# Shaping a minibinder for an adenylate kinase homolog

A methionine stands out, beside an isoleucine, on an acid-rich face of the target, the adenylate kinase isoenzyme 6 homolog from Dikarya. A helical minibinder of 66 residues lies across this face.

Target: MPRKQPNIVVTGTPGVGKTSHCELLTSSTGLTHLSMNTIVKEKGCHEGWDEEYQSYTVDEDKLLDVLEDSYDVPTTGGYILDWHACDIFPESWIDLVVVLRTDSTKLYDRLKARKYSERKLQENLDSEIMEVLLQEAREGFPGEGMVVELRSDEADEIEGNVQRITEWVSKWKEDREVQDDDDGD

Starting binder: MSRAERKRQQEELRRRADPILKRIFAAREAGGISPEEAAALVAEIEEQFAGNPPKEQLLRIVRSLL

Predicted complex (target, then binder):
């Protein structure tokens, strides 16, 4: 049986507002927000702390195992997968990839406020201006309409983005319900 | 273009962009950039990134410092 609820990746460089979008999406869609950072830490999906980057070295295979075995992501569905990447998720698990983009000057200021090391800050800015995530999303999820690029420079854009995604979720669920309805005749 | 070729191109463009980004944000921390410095950066960016994704973003940042 195909899943009856969609799985959505919300991705973007750290600082673009992924968490804010996901929190509002949870409220508006009823989908369950899964923070990959939280799962990596709480479920031990890592190989330890990297002092140079001030982050966990993620064990991607273990993370995917947890998502499949503990959350049943591919079968149950209904998750918002919040992560700064997207290429680890199998294409068959995902119904929409949202790539959030933020102006590089604003992103710089947000990352400085987070006290990122100069190296970590520089790598994230380089990736953002190179459009690495967008290219990876389009490469990994080539289906028509699978990847949506949304701007997140200002707080008032978040609500419009959330409404657009919420409308997509409603239509996706409607299409699945129509497919499952018996003929009443 | 293969995935490996695309990743190699991305890495090369990143190597070119990294020092330019450092110069731009150092100038911002110092209170801005002179029009002469901005013109030099614009010329360098146009030369190094013609037809590639980082060009327009880098130019936008330089202009914002004026």
């Amino acid at each position: 049986m195909p899943r009856k609820q969609p799985n959505i990746v919300v991705t973007g460089t750290p600082g673009v507002g992924k968490t804010s979008h996901c929190e509002l999406l949870t409220s508006s869609t009823g989908l369950t927000h899964l923070s990959m950072n939280t799962i990596v830490k709480e479920k031990g999906c890592h190989e330890g702390w990297d002092e140079e980057y001030q982050s966990y070295t993620v064990d991607e295979d273990k993370l995917l195992d947890v998502l499949e075995d503990s959350y049943d992501v591919p079968t149950t569905g209904g998750y918002i997968l919040d992560w700064h990447a997207c290429d680890i998720f199998p294409e068959s698990w995902i119904d929409l990839v949202v790539v959030l983009r933020t102006d590089s000057t604003k992103l710089y200021d947000r990352l400085k406020a987070r006290k990122y090391s100069e190296r970590k800050l520089q790598e994230n800015l380089d990736s953002e201006i190179m459009e690495v995530l967008l290219q990876e999303a389009r490469e990994g999820f080539p289906g028509e309409g699978m990847v949506v690029e949304l701007r997140s420079d200002e707080a008032d854009e978040i609500e419009g983005n959330v409404q657009r995604i919420t409308e997509w979720v409603s239509k996706w669920k409607e299409d699945r319900e129509v497919q499952d309805d018996d003929d009443g005749d | 273009m293969s995935r490996a070729e695309r990743k190699r191109q991305q890495e090369e463009l990143r190597r070119r962009a990294d020092p330019i980004l450092k110069r731009i944000f150092a100038a911002r921390e110092a209170g801005g950039i002179s029009p002469e410095e901005a013109a030099a950066l614009v010329a360098e960016i146009e030369e190094q990134f013609a037809g590639n994704p980082p060009k327009e973003q880098l130019l936008r940042i330089v202009r914002s410092l004026l």

All structures and binding effects here are computed, and none is measured. Each trial alters the template, meaning the best design so far. Residues are the binder's unless marked as the target's.

## Trial 1

Q: In helix 1, R6 forms a salt bridge with target E139. True or false: R6→W is predicted to favor binding.

A: False; it is predicted to disfavor binding. Tryptophan cannot be placed reliably, so lost charge and added bulk are only possible explanations.

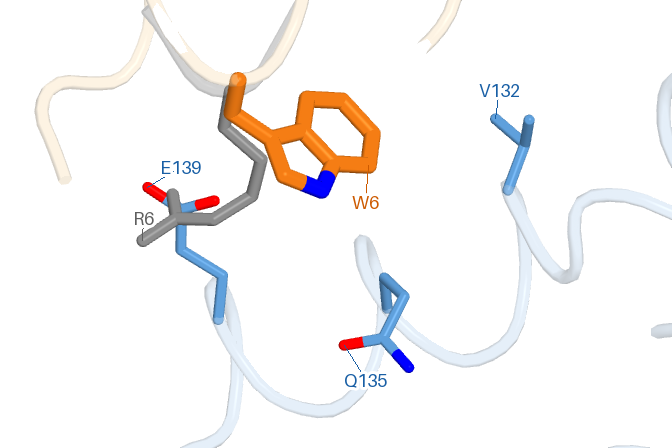
R6→W near target V132, Q135 and E139, with the old side chain gray, the new orange and the target blue. Throughout, dashed lines are the polar contacts of just the one model drawn; only those that persist from model to model count as bonds in the text.

## Trial 2

Q: R6 pairs with target E139, while R60 in helix 3 grazes target D103. What is the expected outcome of R6→M with R60→H?

A: Probably unchanged binding, so the template stays. M6 brushes target E136, H60 hydrogen-bonds to target D103, and I61 meets target T105. These gains may offset the lost bridge.

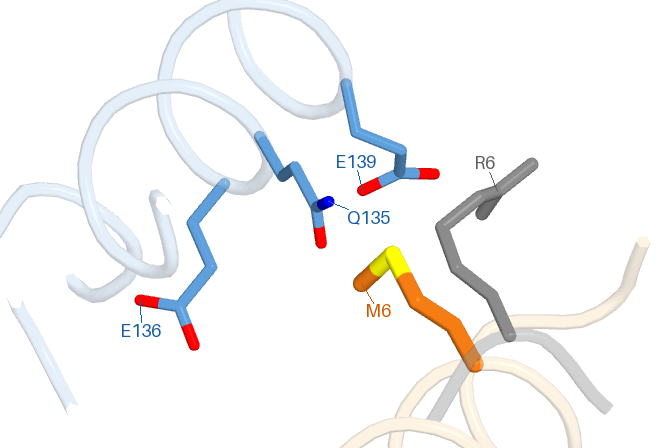
R6→M near target Q135, E136 and E139.

## Trial 3

Q: A17 in helix 1 scarcely reaches target I129. Does A17→L improve predicted recognition?

A: Yes, predicted recognition improves, and L17 enters the template. It rests against target D126, I129 and M130, while Q10 also reaches target M130. Leucine probably fills hydrophobic space that alanine leaves empty.

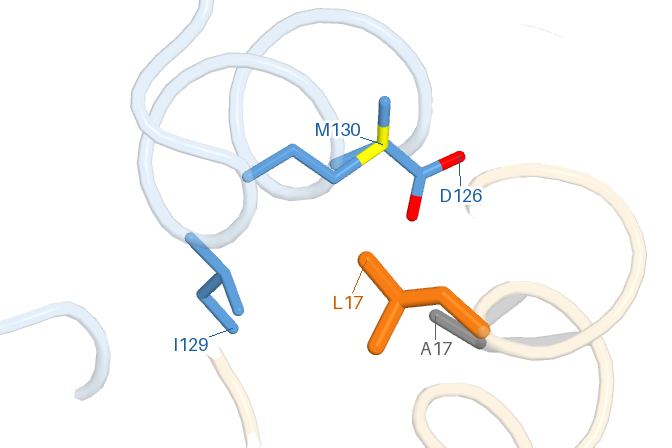
A17→L beside target D126, I129 and M130.

## Trial 4

Q: Loop residue N52 has no lasting target contact. Could you say whether N52→T improves modelled affinity?

A: Yes, modelled affinity improves, and T52 is kept, though it too lacks steady contact. F25 gains packing with target L125, and E29 settles against target Y108 but loses a salt bridge to target K112. The benefit may be indirect.

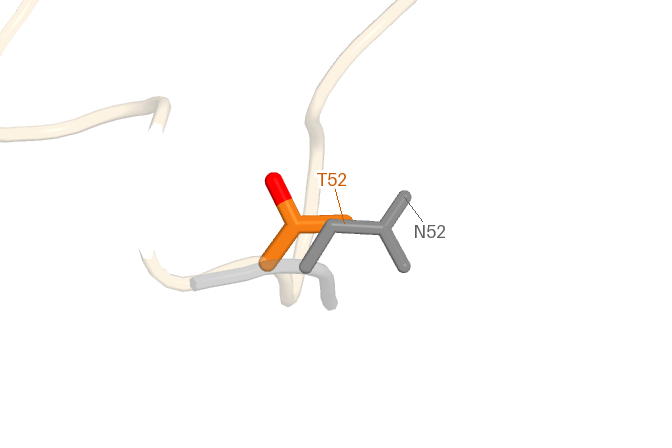
N52→T, with no target residue close enough to draw.

## Trial 5

Q: In helix 1, D18 lies near the like-charged target D126, and E29 touches and hydrogen-bonds to target Y108. Is predicted binding worse or better with D18→S and E29→D?

A: Better, and both join the template. S18 hydrogen-bonds to target D126, D29 holds target Y108 while bridging to target K112, and R14 bonds to the backbone of target E123. Relieved repulsion and added attraction could each help, but their shares cannot be separated.

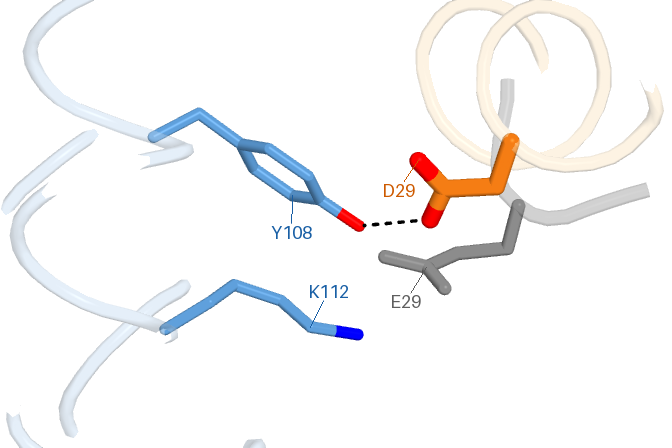
E29→D beside target Y108 and K112.

## Trial 6

Q: R14 in helix 1 bridges to target D126, touches target M130, and hydrogen-bonds to target S127 and the target E123 backbone. Indicate whether R14→F raises, lowers or preserves computed binding.

A: It lowers computed binding sharply. F14 lies against target D126, S127, M130 and V132, while K7, Q10 and L58 lose contacts. Packing apparently cannot replace arginine's polar network.

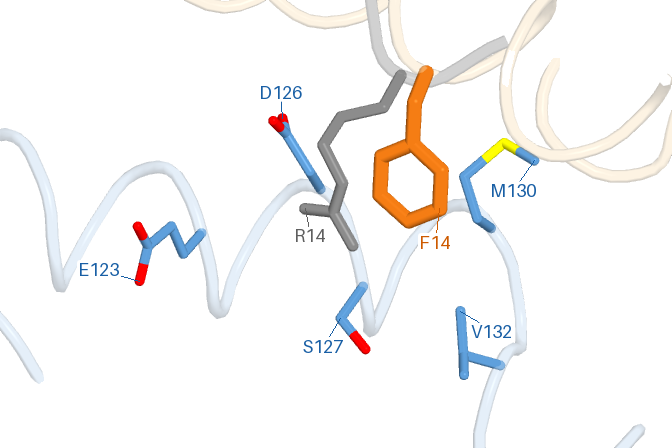
R14→F among target E123, D126, S127, M130 and V132.

## Trial 7

Q: K55 in helix 3 makes no consistent target contact. True or false: K55→F is predicted to favor binding.

A: True, and F55 is carried forward. It makes no consistent contact either, but F25 now meets target S104 and P53 meets target M130. The binder may settle differently, though the contacts leave the cause unclear.

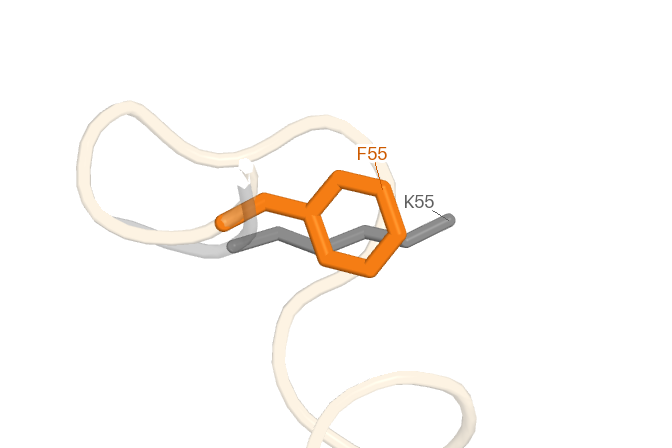
K55→F, with no target residue within drawing range.

## Trial 8

Q: R28 in helix 1 forms a salt bridge with target D109. What is the expected outcome of R28→H?

A: Probably diminished binding. H28 touches target Y108 and D109, hydrogen-bonding to the latter, while L21 and P53 lose some packing. Mostly neutral histidine is likely a poorer partner for aspartate.

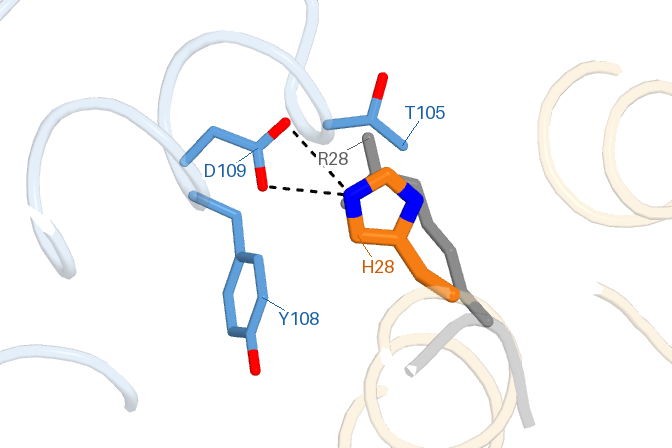
R28→H near target T105, Y108 and D109.

## Trial 9

Q: R6 lies against target E139 and pairs with its charge. Does R6→A improve predicted recognition?

A: No, predicted recognition worsens greatly. A6 has no steady contact, and although R14 gains packing, the bridges from R3 to target D87 and K7 to target E136 disappear. Given the tryptophan and methionine variants, a long, flexible side chain may steady this end of the helix.

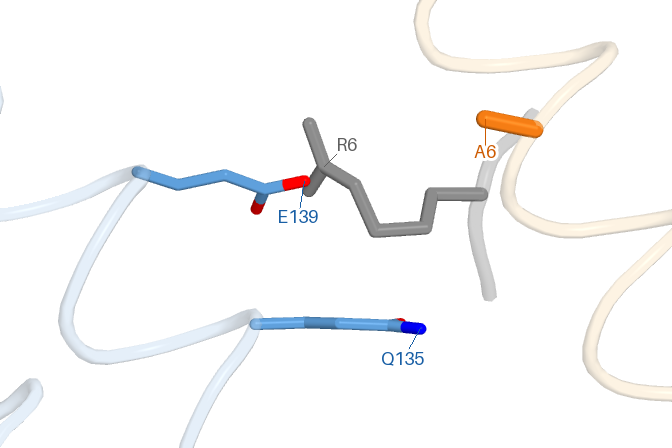
R6→A near target Q135 and E139.

## Trial 10

Q: D29 touches and hydrogen-bonds to target Y108 and bridges to target K112. Could you say whether D29→V improves modelled affinity?

A: No, modelled affinity is steady, and D29 stays. Valine only grazes target Y108, suggesting that the polar contacts here add little overall.

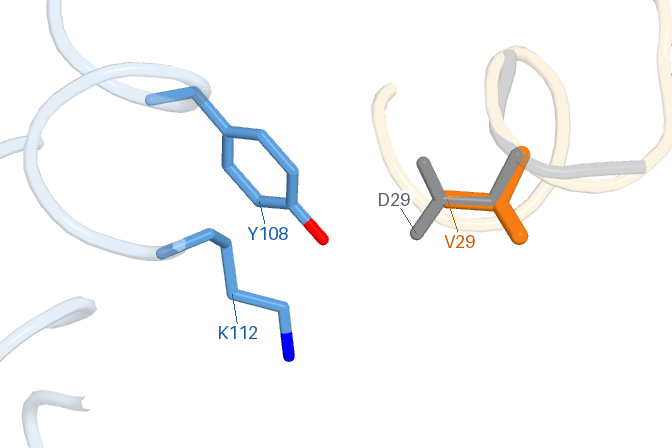
D29→V beside target Y108 and K112.

## Trial 11

Q: L58 in helix 3 rests on target I129. Is predicted binding worse or better with L58→I?

A: Worse. I58 hardly reaches target I129, and L21, F25 and P53 each lose a contact. Branching nearer the backbone probably spoils the fit.

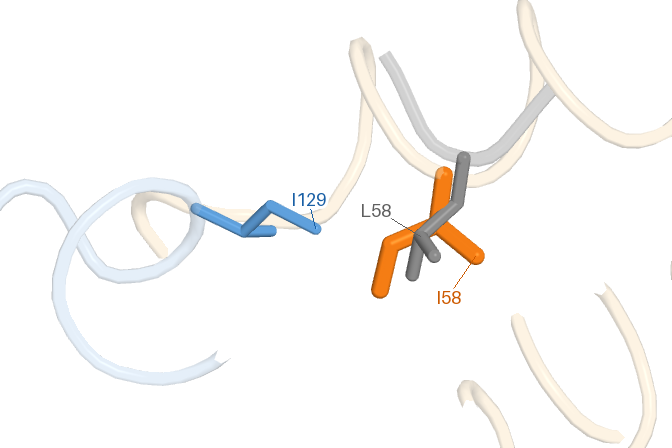
L58→I beside target I129.

## Trial 12

Q: In helix 1, Q10 and L13 touch target M130; Q10 also meets target V132 and hydrogen-bonds to target Q135. Indicate whether Q10→R with L13→R raises, lowers or preserves computed binding.

A: The pair lowers computed binding greatly. R10 touches target Q135 and bridges to target E139, and R13 still meets target M130. S18 gains a hydrogen bond, but R14 loses one, and R3 and K7 lose their bridges. Crowded positive charge may be responsible, though neither replacement is tested alone.

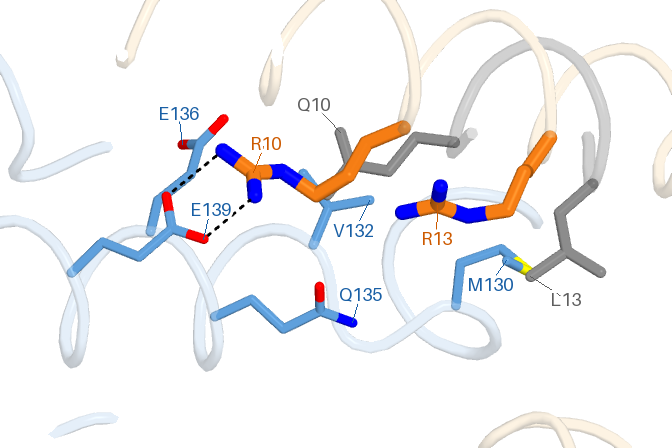
Q10→R and L13→R near target M130, V132, Q135, E136 and E139.

## Trial 13

Q: K7 in helix 1 bridges to target E136. True or false: K7→I is predicted to favor binding.

A: False; predicted binding is unaffected, and K7 stays. I7 finds no lasting partner, while R3 gains packing with target E139. This bridge seems dispensable.

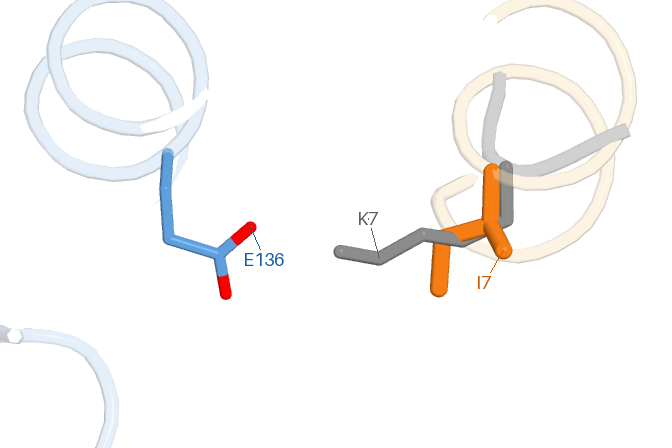
K7→I near target E136.

## Trial 14

Q: F25 in helix 1 nestles among target S104, T105, Y108 and L125. Q57 in helix 3 hydrogen-bonds to target S104 and touches target I129. What is the expected outcome of F25→R with Q57→L?

A: Probably much diminished binding. Neither new residue can be positioned with confidence. Lost aromatic packing, lost hydrogen bonds or both could explain it.

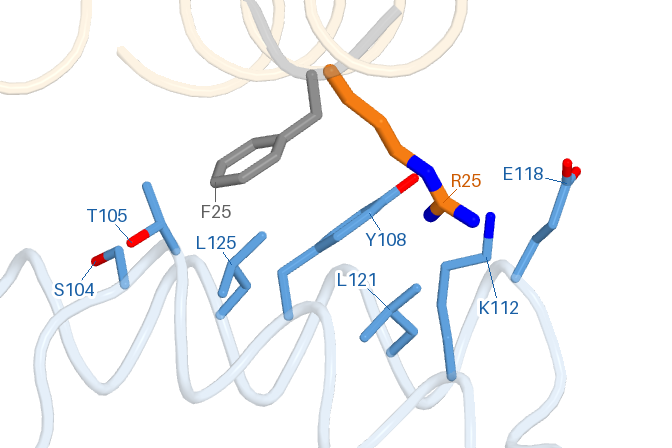
F25→R, laid onto the earlier design's pose, near target S104, T105, Y108 and L125.

## Trial 15

Q: S18 hydrogen-bonds to target D126. Does S18→K improve predicted recognition?

A: No, predicted recognition is far worse. K18 lies against target Q122 instead, R14 loses its bridge to target D126, and Q57 loses its bond to the target S104 backbone. A long cation here may disturb the neighboring arginine.

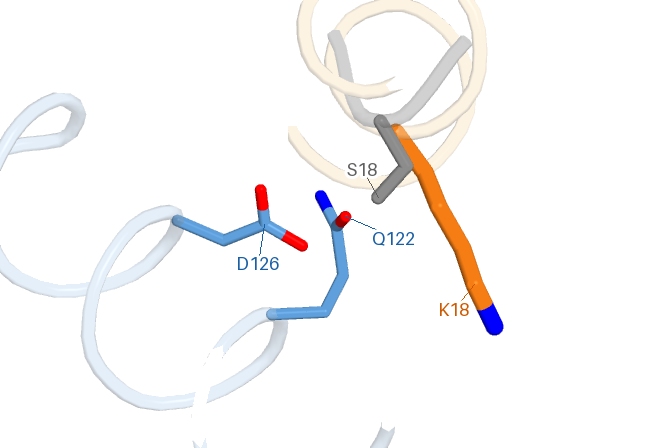
S18→K near target Q122 and D126.

## Trial 16

Q: P54 in helix 3 sits against target I129 and M130. Could you say whether P54→V improves modelled affinity?

A: No, modelled affinity drops. Valine keeps both contacts, but L17, L21 and F25 each lose one. Proline's rigidity may help align the helices.

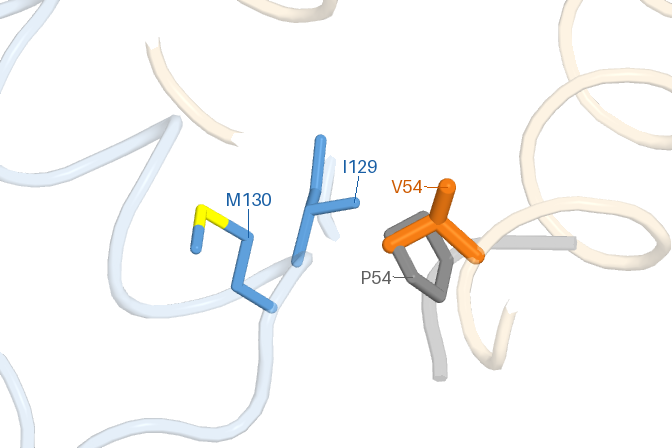
P54→V beside target I129 and M130.

## What the predictions favor

The best design is the template from trial 7, carrying A17→L, D18→S, E29→D, N52→T and K55→F. It is predicted to bind far better than the start.

Final binder: MSRAERKRQQEELRRRLSPILKRIFAARDAGGISPEEAAALVAEIEEQFAGTPPFEQLLRIVRSLL

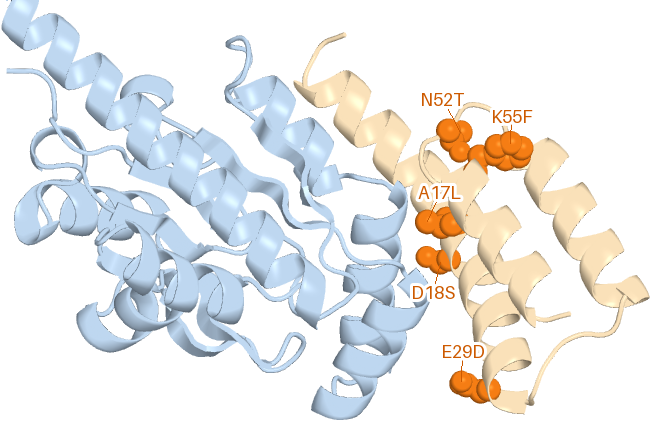
The final complex, with the target pale blue, the binder pale orange and side chains that differ from the start as orange spheres.

The predictions favor a closely fitted hydrophobic center, with L17, P54 and L58 around target I129 and M130. Alongside it, L21 and F25 cover target L125, and Q10, L13 and Q57 add further contacts, though none of these five is tested alone. T52 and F55 appear to help indirectly.

Facing the target's acids, the predictions favor arginine at binder positions 6, 14 and 28, and a small, neutral hydrogen-bond donor at 18. Positions 7 and 29 tolerate losing their salt bridges. Avoid alanine or tryptophan at 6, phenylalanine at 14, valine at 54 and isoleucine at 58. Avoid adding positive charge merely because the site is acidic: lysine at 18 and paired arginines at 10 and 13 both sharply weaken predicted binding.